# A nanobody against a Family 53 starch-binding module

The surface we are looking at is a patch of beta strands on a Family 53 starch/carbohydrate-binding module from Eubacteriales. It offers our nanobody small hydrophobic side chains, a glutamine, a lysine and exposed backbone.

Here is the target: MNGGKYAQYGVYCNPEVVEKGKVVNLTYEGILAQHGADRVFACIGYGPNTRWTDVSFIEMRKVGPQKFESQFAVTSKGNLNVAFKDSAGHWDNNNGQNYVFASK

And here is the starting nanobody: QVQLVESGGGLVQAGGSLRLSCAASGRSFNDYSMGWFRQAPGKEREFVAAIFVIGSFAYYADSVKGRFTISRDNAKNTVYLQMNSLKPEDTAVYYCAALDKNEQSILEEDYLYWGQGTQVTVSS

Predicted complex (target, then binder):
Amino acid sequence: MNGGKYAQYGVYCNPEVVEKGKVVNLTYEGILAQHGADRVFACIGYGPNTRWTDVSFIEMRKVGPQKFESQFAVTSKGNLNVAFKDSAGHWDNNNGQNYVFASK
Amino acid sequence: QVQLVESGGGLVQAGGSLRLSCAASGRSFNDYSMGWFRQAPGKEREFVAAIFVIGSFAYYADSVKGRFTISRDNAKNTVYLQMNSLKPEDTAVYYCAALDKNEQSILEEDYLYWGQGTQVTVSS
């Protein structure tokens, strides 16, 4: 199992190429989790990384000491854009680049 | 080719439980992800739950999450839907469907094989 596009940041999306109507498994073990966040939220949106559409927040399920997961259906066309937030308001947005997964 | 037959439907009081079974016949049951859909009178058929081969996980519609559990027994070529805390709005014909193992989809048009359905009626 190779690490994927953002493995060095602890962010995984399976499958890595998304498609409307398909379910993805998003995994987070990045900096918020490493620094002890007890709740992590994925902020997701679609389309150009500079202009997200269909924005929603998903509370992720804690599946290990520093690991969170969520499964969700892709609801819109376009690339999937992701940023993460903890309950204290800290963000992991990949230094403003976000985590971007290509779309079919 | 896979043939699917649902069973276990019936009349149940609100708050009750029911377990649906879907027996699959044909080759390569293990090569299919399995899903449940339902159709209430006058409504379009809607996704309920699926158990996906790739990734080995279950996925649920929001309306049933926490109440319904999908499982499969590959030795018996059977998929189950355990329905707890049933509500009148769960009243529908429930359909079992098979999906290519390489897909993870909630869209009914992606499912290849379908059962005939089993009626579930939840009275108040």

Numbering runs sequentially along each chain, with no antibody scheme. The binder's CDR2 covers target V23 and Q71 to A73, while CDR3 lies along target G21 to V23. Every structure and change in binding here is computed rather than measured. Each design is built on the best so far, which we call the reference.

## The CDR2 aromatics and the CDR3 backbone

We begin with Y to S at position 59, predicted to be weaker than the reference. The binder's tyrosine rests against target V23, Q71, F72 and A73 and hydrogen-bonds to the A73 backbone. Serine yields no reliable pose, probably because it cannot cover that surface.

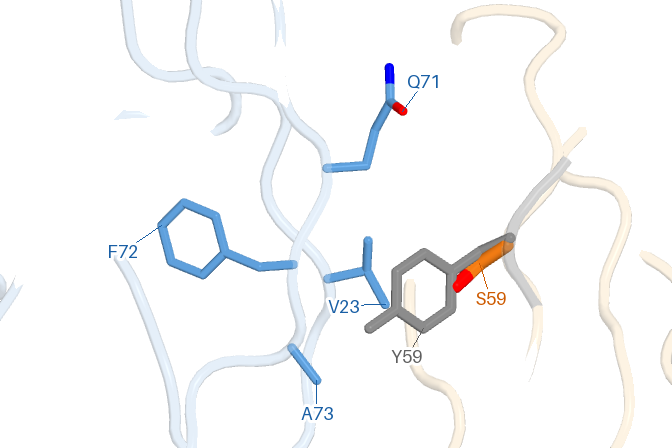
Y to S at position 59, overlaid on the reference pose, with the old side chain gray, the new one orange, and target V23, Q71, F72 and A73 blue. The close-ups each come from a single predicted structure, whose polar contacts are dashed; a bond that most other predictions lack is treated as absent in the text.

Next come F to L at position 57 and L to P at 107, and the outcome is a predicted loss of binding. Binder F57 normally touches target V23 and Q71, and binder L107 touches target G21. The variant cannot be placed confidently; either the missing ring or proline's constrained backbone could be responsible.

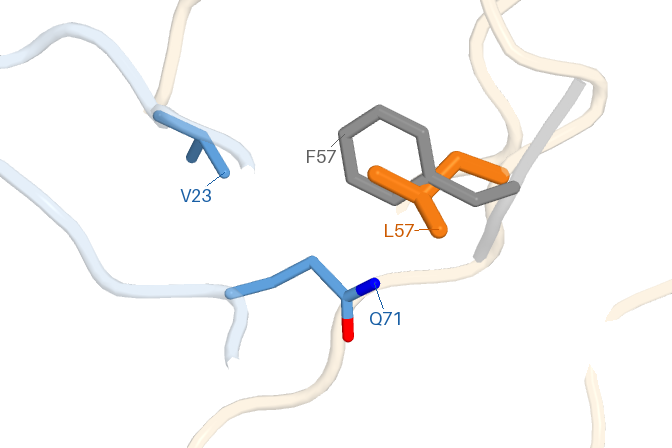
F to L at position 57, overlaid on the reference pose beside target V23 and Q71.

When S to T at position 28 and Q to L at 104 are modeled, the complex is destabilized. Binder S28 has no steady contact, and Q104 pairs its backbone with that of target V23. Leucine could in principle do likewise, so, with no dependable new pose, the loss goes unexplained.

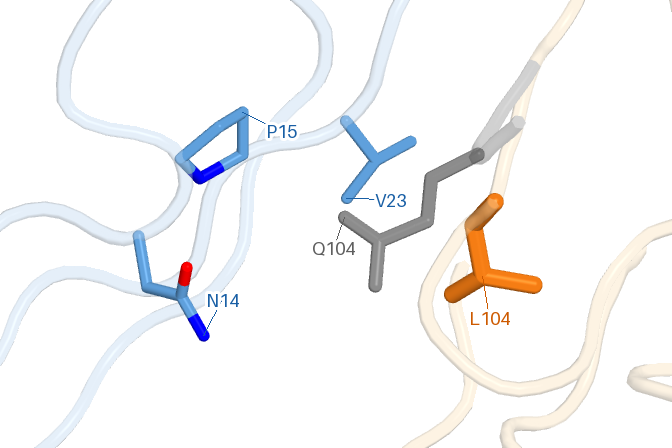
Q to L at position 104, near target N14, P15 and V23.

Now take Q to L at position 104, S to N at 105, L to Y at 107 and D to E at 110. Modeling suggests the binder loses affinity, and its placement becomes uncertain. This stretch follows target G21 to V23, with binder D110 salt-bridged to target K22. Bulkier residues may fit poorly, but we cannot single one out.

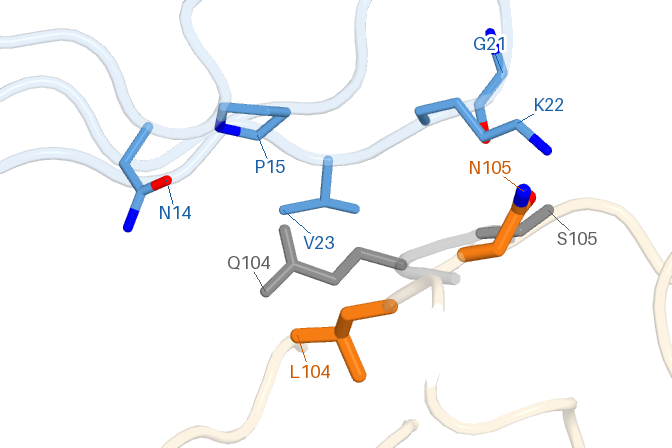
Q to L at position 104 and S to N at 105, overlaid near target G21, K22 and V23.

## Around target V23, A73 and G21

Against the reference, Y to F at position 59 with L to M at 107 is predicted to be equivalent. Phenylalanine keeps the ring's packing but loses the hydrogen bond to target A73. Methionine still covers target G21, and binder S105 settles against target K22. The hydroxyl seems dispensable in this pairing, though neither substitution is carried forward.

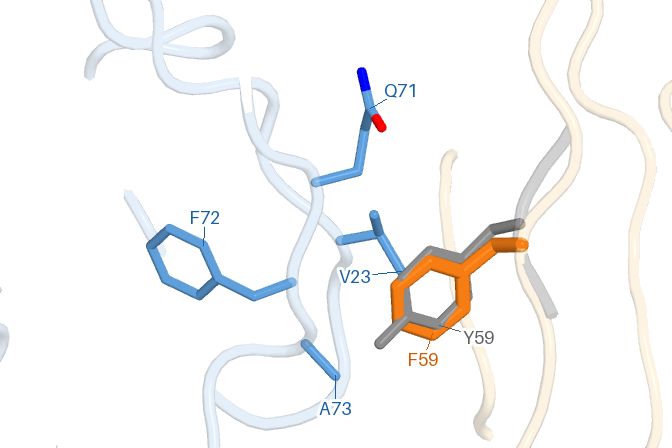
Y to F at position 59, with target V23, Q71, F72 and A73.

Combine F to I at position 52, Y to F at 59, I to L at 106 and L to V at 107, and the computed outcome is a loss of binding. The original residues pack against target G21, V23 and Q71 to A73. Their replacements stay hydrophobic yet give no trustworthy pose, suggesting that shape matters too.

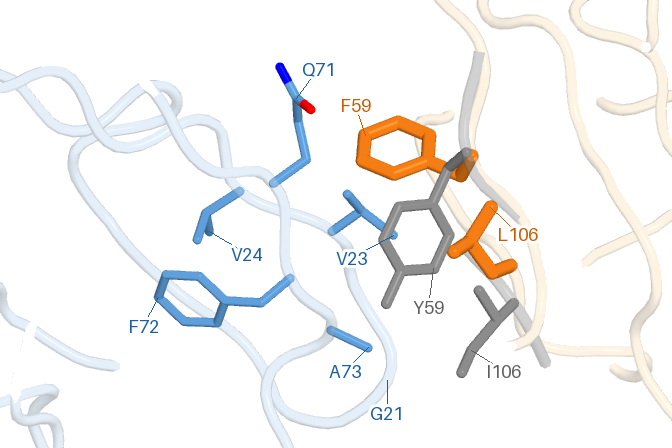
Y to F at position 59 and I to L at 106, overlaid near target G21, V23 and A73.

With Y to T at position 59, the modeled complex is destabilized and its geometry is unclear. Like serine, threonine is presumably too short to span target V23 and Q71 to A73.

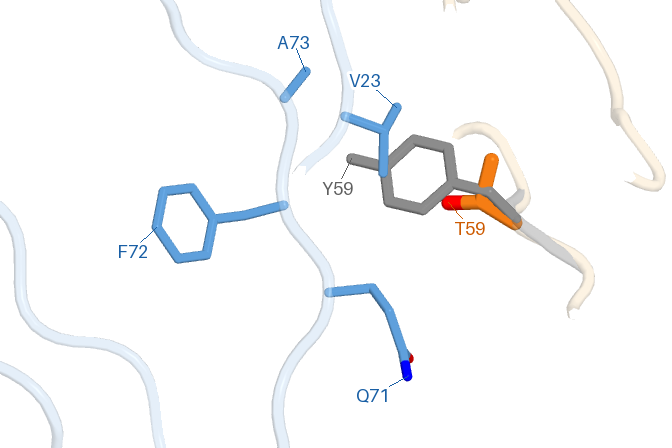
Y to T at position 59, overlaid beside target V23, Q71, F72 and A73.

What about F to I at position 52 alone? Modeling suggests the binder loses affinity, and no convincing pose emerges. Binder F52 lies against target V23, which may favor a flat aromatic face over a branched side chain.

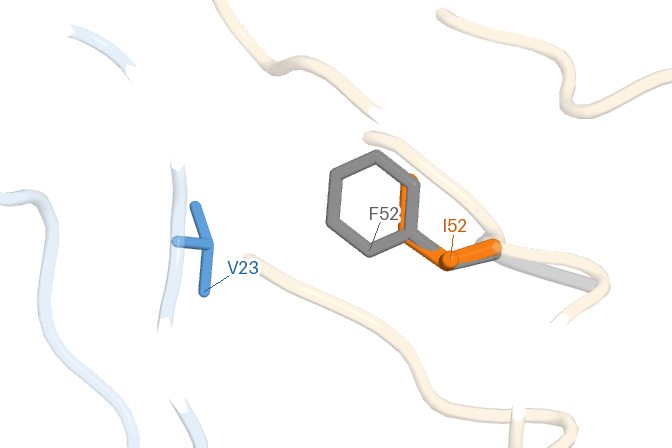
F to I at position 52, overlaid beside target V23.

Y to Q at position 59 with I to Y at 106 is predicted to be weaker than the reference. Binder I106 nestles against target G21 and A73 and pairs with the G21 backbone. Tyrosine might crowd that spot, while glutamine removes the ring at 59. We have no firm pose and cannot separate the effects.

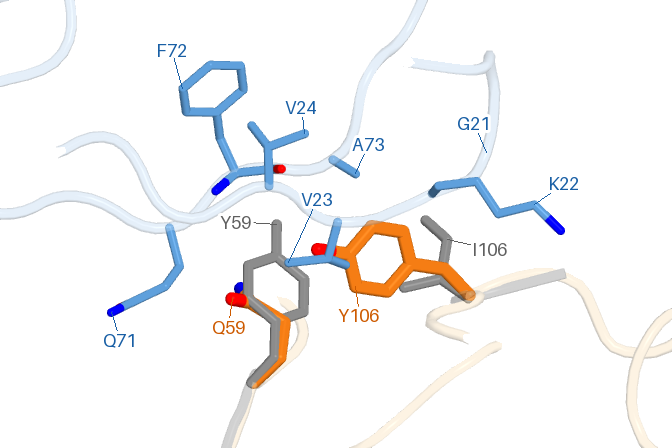
Y to Q at position 59 and I to Y at 106, overlaid near target G21, V23 and A73.

The outcome of S to K at position 105 is a predicted loss of binding. Serine only grazes target G21 and K22. The lysine variant has no settled pose, but repulsion from target K22 is a plausible cause.

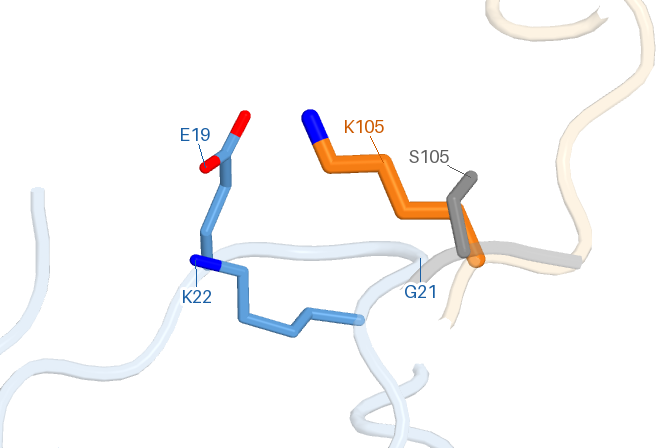
S to K at position 105, near target E19, G21 and K22.

## The polar side chains of target N14, K22 and Q71

When G to D at position 55 is modeled, the complex is greatly stabilized. Glycine has no lasting contact, whereas aspartate hydrogen-bonds to target N14. Binder Q104 also gains a hydrogen bond to the target V23 backbone. These polar links may explain the gain, and this design becomes the reference.

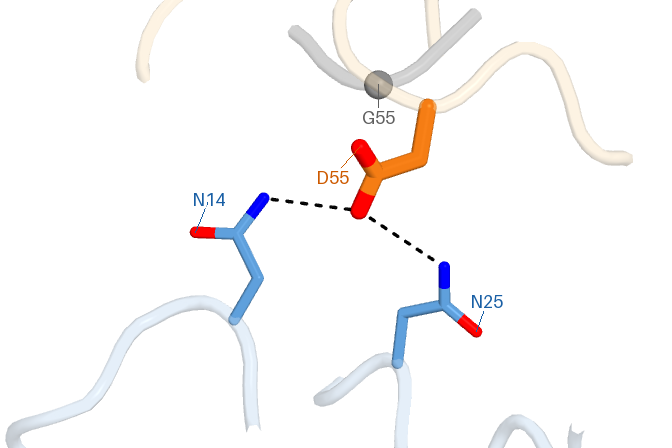
G to D at position 55, with target N14 and N25.

On top of that come F to W at position 52 and Q to R at 104, and modeling suggests the binder gains affinity. Tryptophan still covers target V23 and, having a ring NH, adds a hydrogen bond to target Q71. Arginine keeps the packing and backbone pairing with V23, but trades glutamine's extra bond there for one to the target N14 backbone.

Meanwhile, binder D55 switches from target N14 to Q71, and binder F57 and Y59 lose their packing against target V23 and A73, respectively. Either substitution could supply the benefit, and both enter the reference.

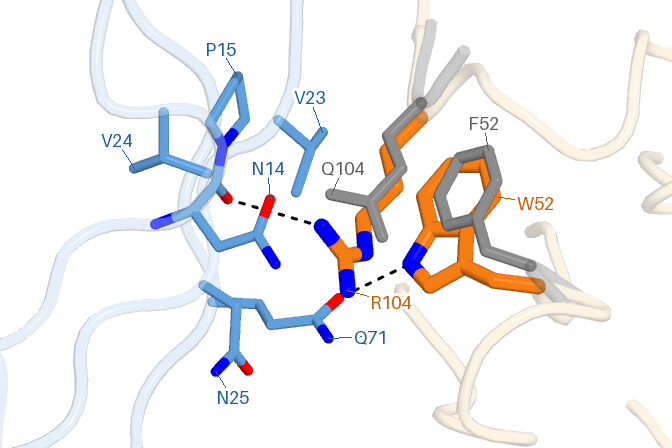
F to W at position 52 and Q to R at 104, with target N14, V23 and Q71.

Compared with this reference, F to N at position 57 with D to N at 110 is predicted to be weaker. The asparagines merely brush target Q71 and K22, giving up ring packing and a salt bridge. Binder D55 and R104 also lose their bonds to target Q71 and N14. New contacts from binder A58, Y59 and S105 apparently fail to compensate.

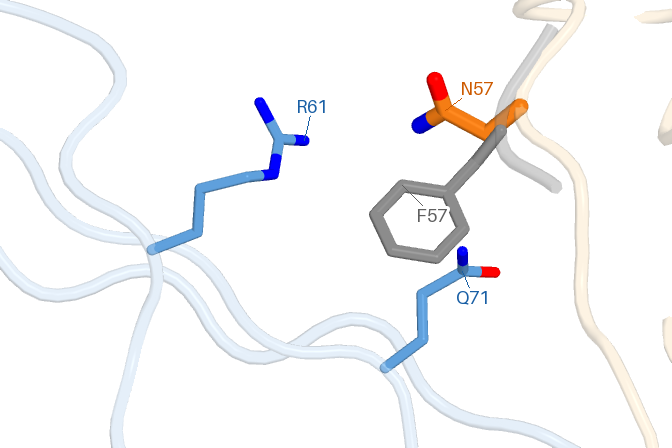
F to N at position 57, beside target R61 and Q71.

For Y to T at position 59, E to D at 103, S to L at 105 and I to T at 106, the outcome is a large predicted loss of binding, with no reliable pose. The charge facing target K22 is preserved, but the side chains covering target V23 and G21 shrink. Lost packing is a reasonable suspect, though individual effects are unresolved.

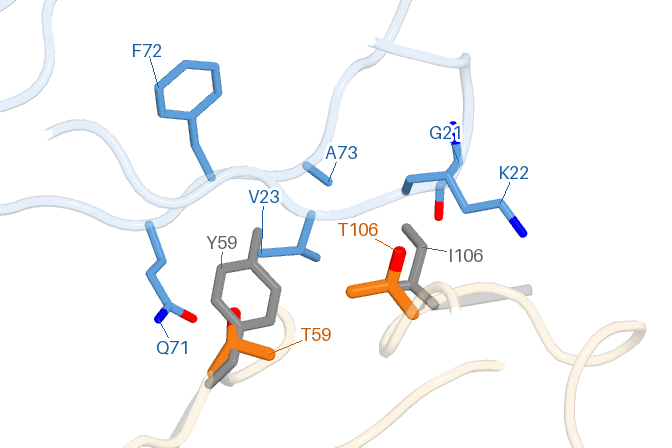
Y to T at position 59 and I to T at 106, overlaid near target G21, V23 and A73.

When F to S at position 57 and Y to P at 59 are modeled, the complex is severely destabilized and the binder cannot be placed with confidence. Both rings against target Q71 disappear, and proline may also distort the binder's strand.

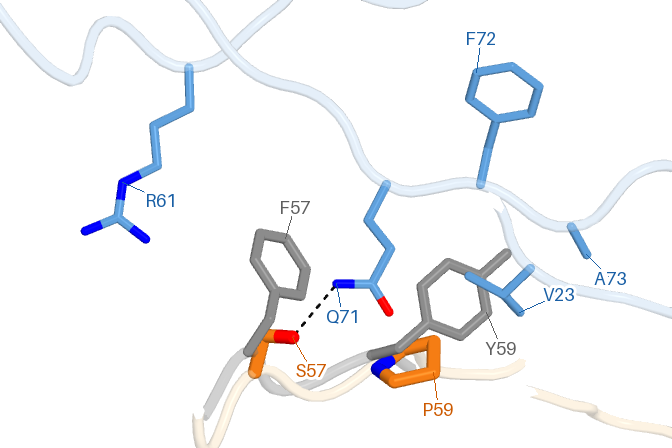
F to S at position 57 and Y to P at 59, near target V23, Q71 and A73.

Now consider I to T at position 54, F to Q at 57, L to I at 99 and E to D at 103. Modeling suggests the binder gains affinity. Glutamine replaces ring packing with a hydrogen bond to target Q71, perhaps reaching where asparagine could not. Aspartate keeps the salt bridge to target K22, and positions 54 and 99 make no steady contact before or after.

Elsewhere, the binder's A58 backbone bonds to target Q71, and binder S105 to the target G21 backbone. Binder D55 releases Q71, while R104 loses its bond to target N14 and its packing against V23. All these substitutions are kept, and none can take sole credit.

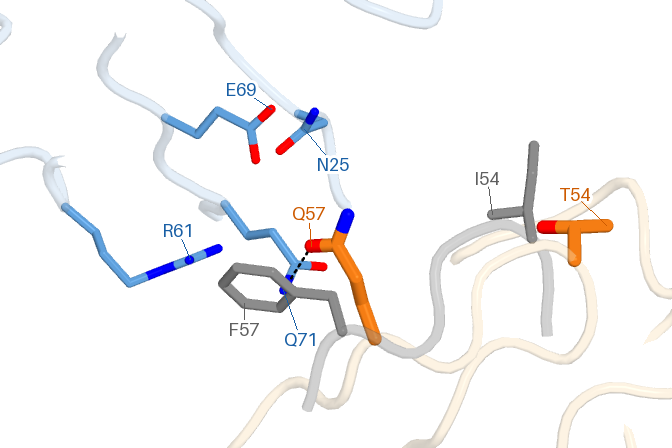
F to Q at position 57 and I to T at 54, with target N25, R61, E69 and Q71.

## The whole interface

That design is the best overall, predicted to bind far better than the start and in a confident pose. It carries W52, T54, D55, Q57, I99, D103 and R104.

Here is its sequence: QVQLVESGGGLVQAGGSLRLSCAASGRSFNDYSMGWFRQAPGKEREFVAAIWVTDSQAYYADSVKGRFTISRDNAKNTVYLQMNSLKPEDTAVYYCAAIDKNDRSILEEDYLYWGQGTQVTVSS

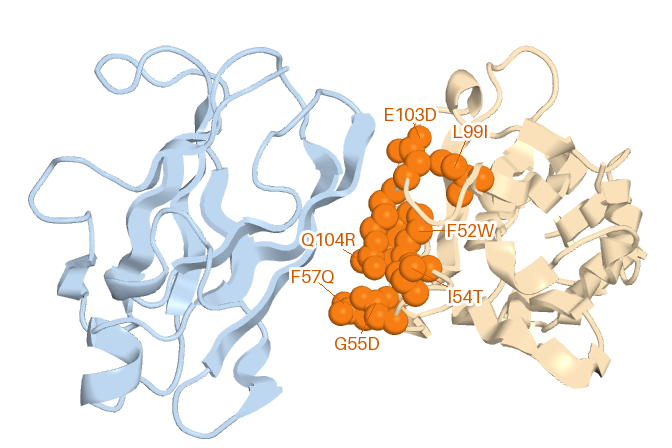
The final complex, with the target pale blue, the binder pale orange and the changed side chains as orange spheres.

So what does this target want? The predictions favor aromatic rings at binder positions 52 and 59 over target V23, with W52, Q57 and the A58 backbone hydrogen-bonding to target Q71. They favor aspartate over glycine at 55, the clearest gain from a single substitution, although its contacts do not persist in the final model.

In CDR3, they favor acidic residues at 103 and 110 for target K22, backbone pairing from R104 and I106 to target V23 and G21, and hydrophobic side chains at 106 and 107 over G21, with a small serine at 105. They argue against small polar residues at 59, isoleucine at 52 and lysine at 105. More tentatively, since these appear only in combinations, they also disfavor leucine at 104, proline at 59 or 107, and removing the charge at 110.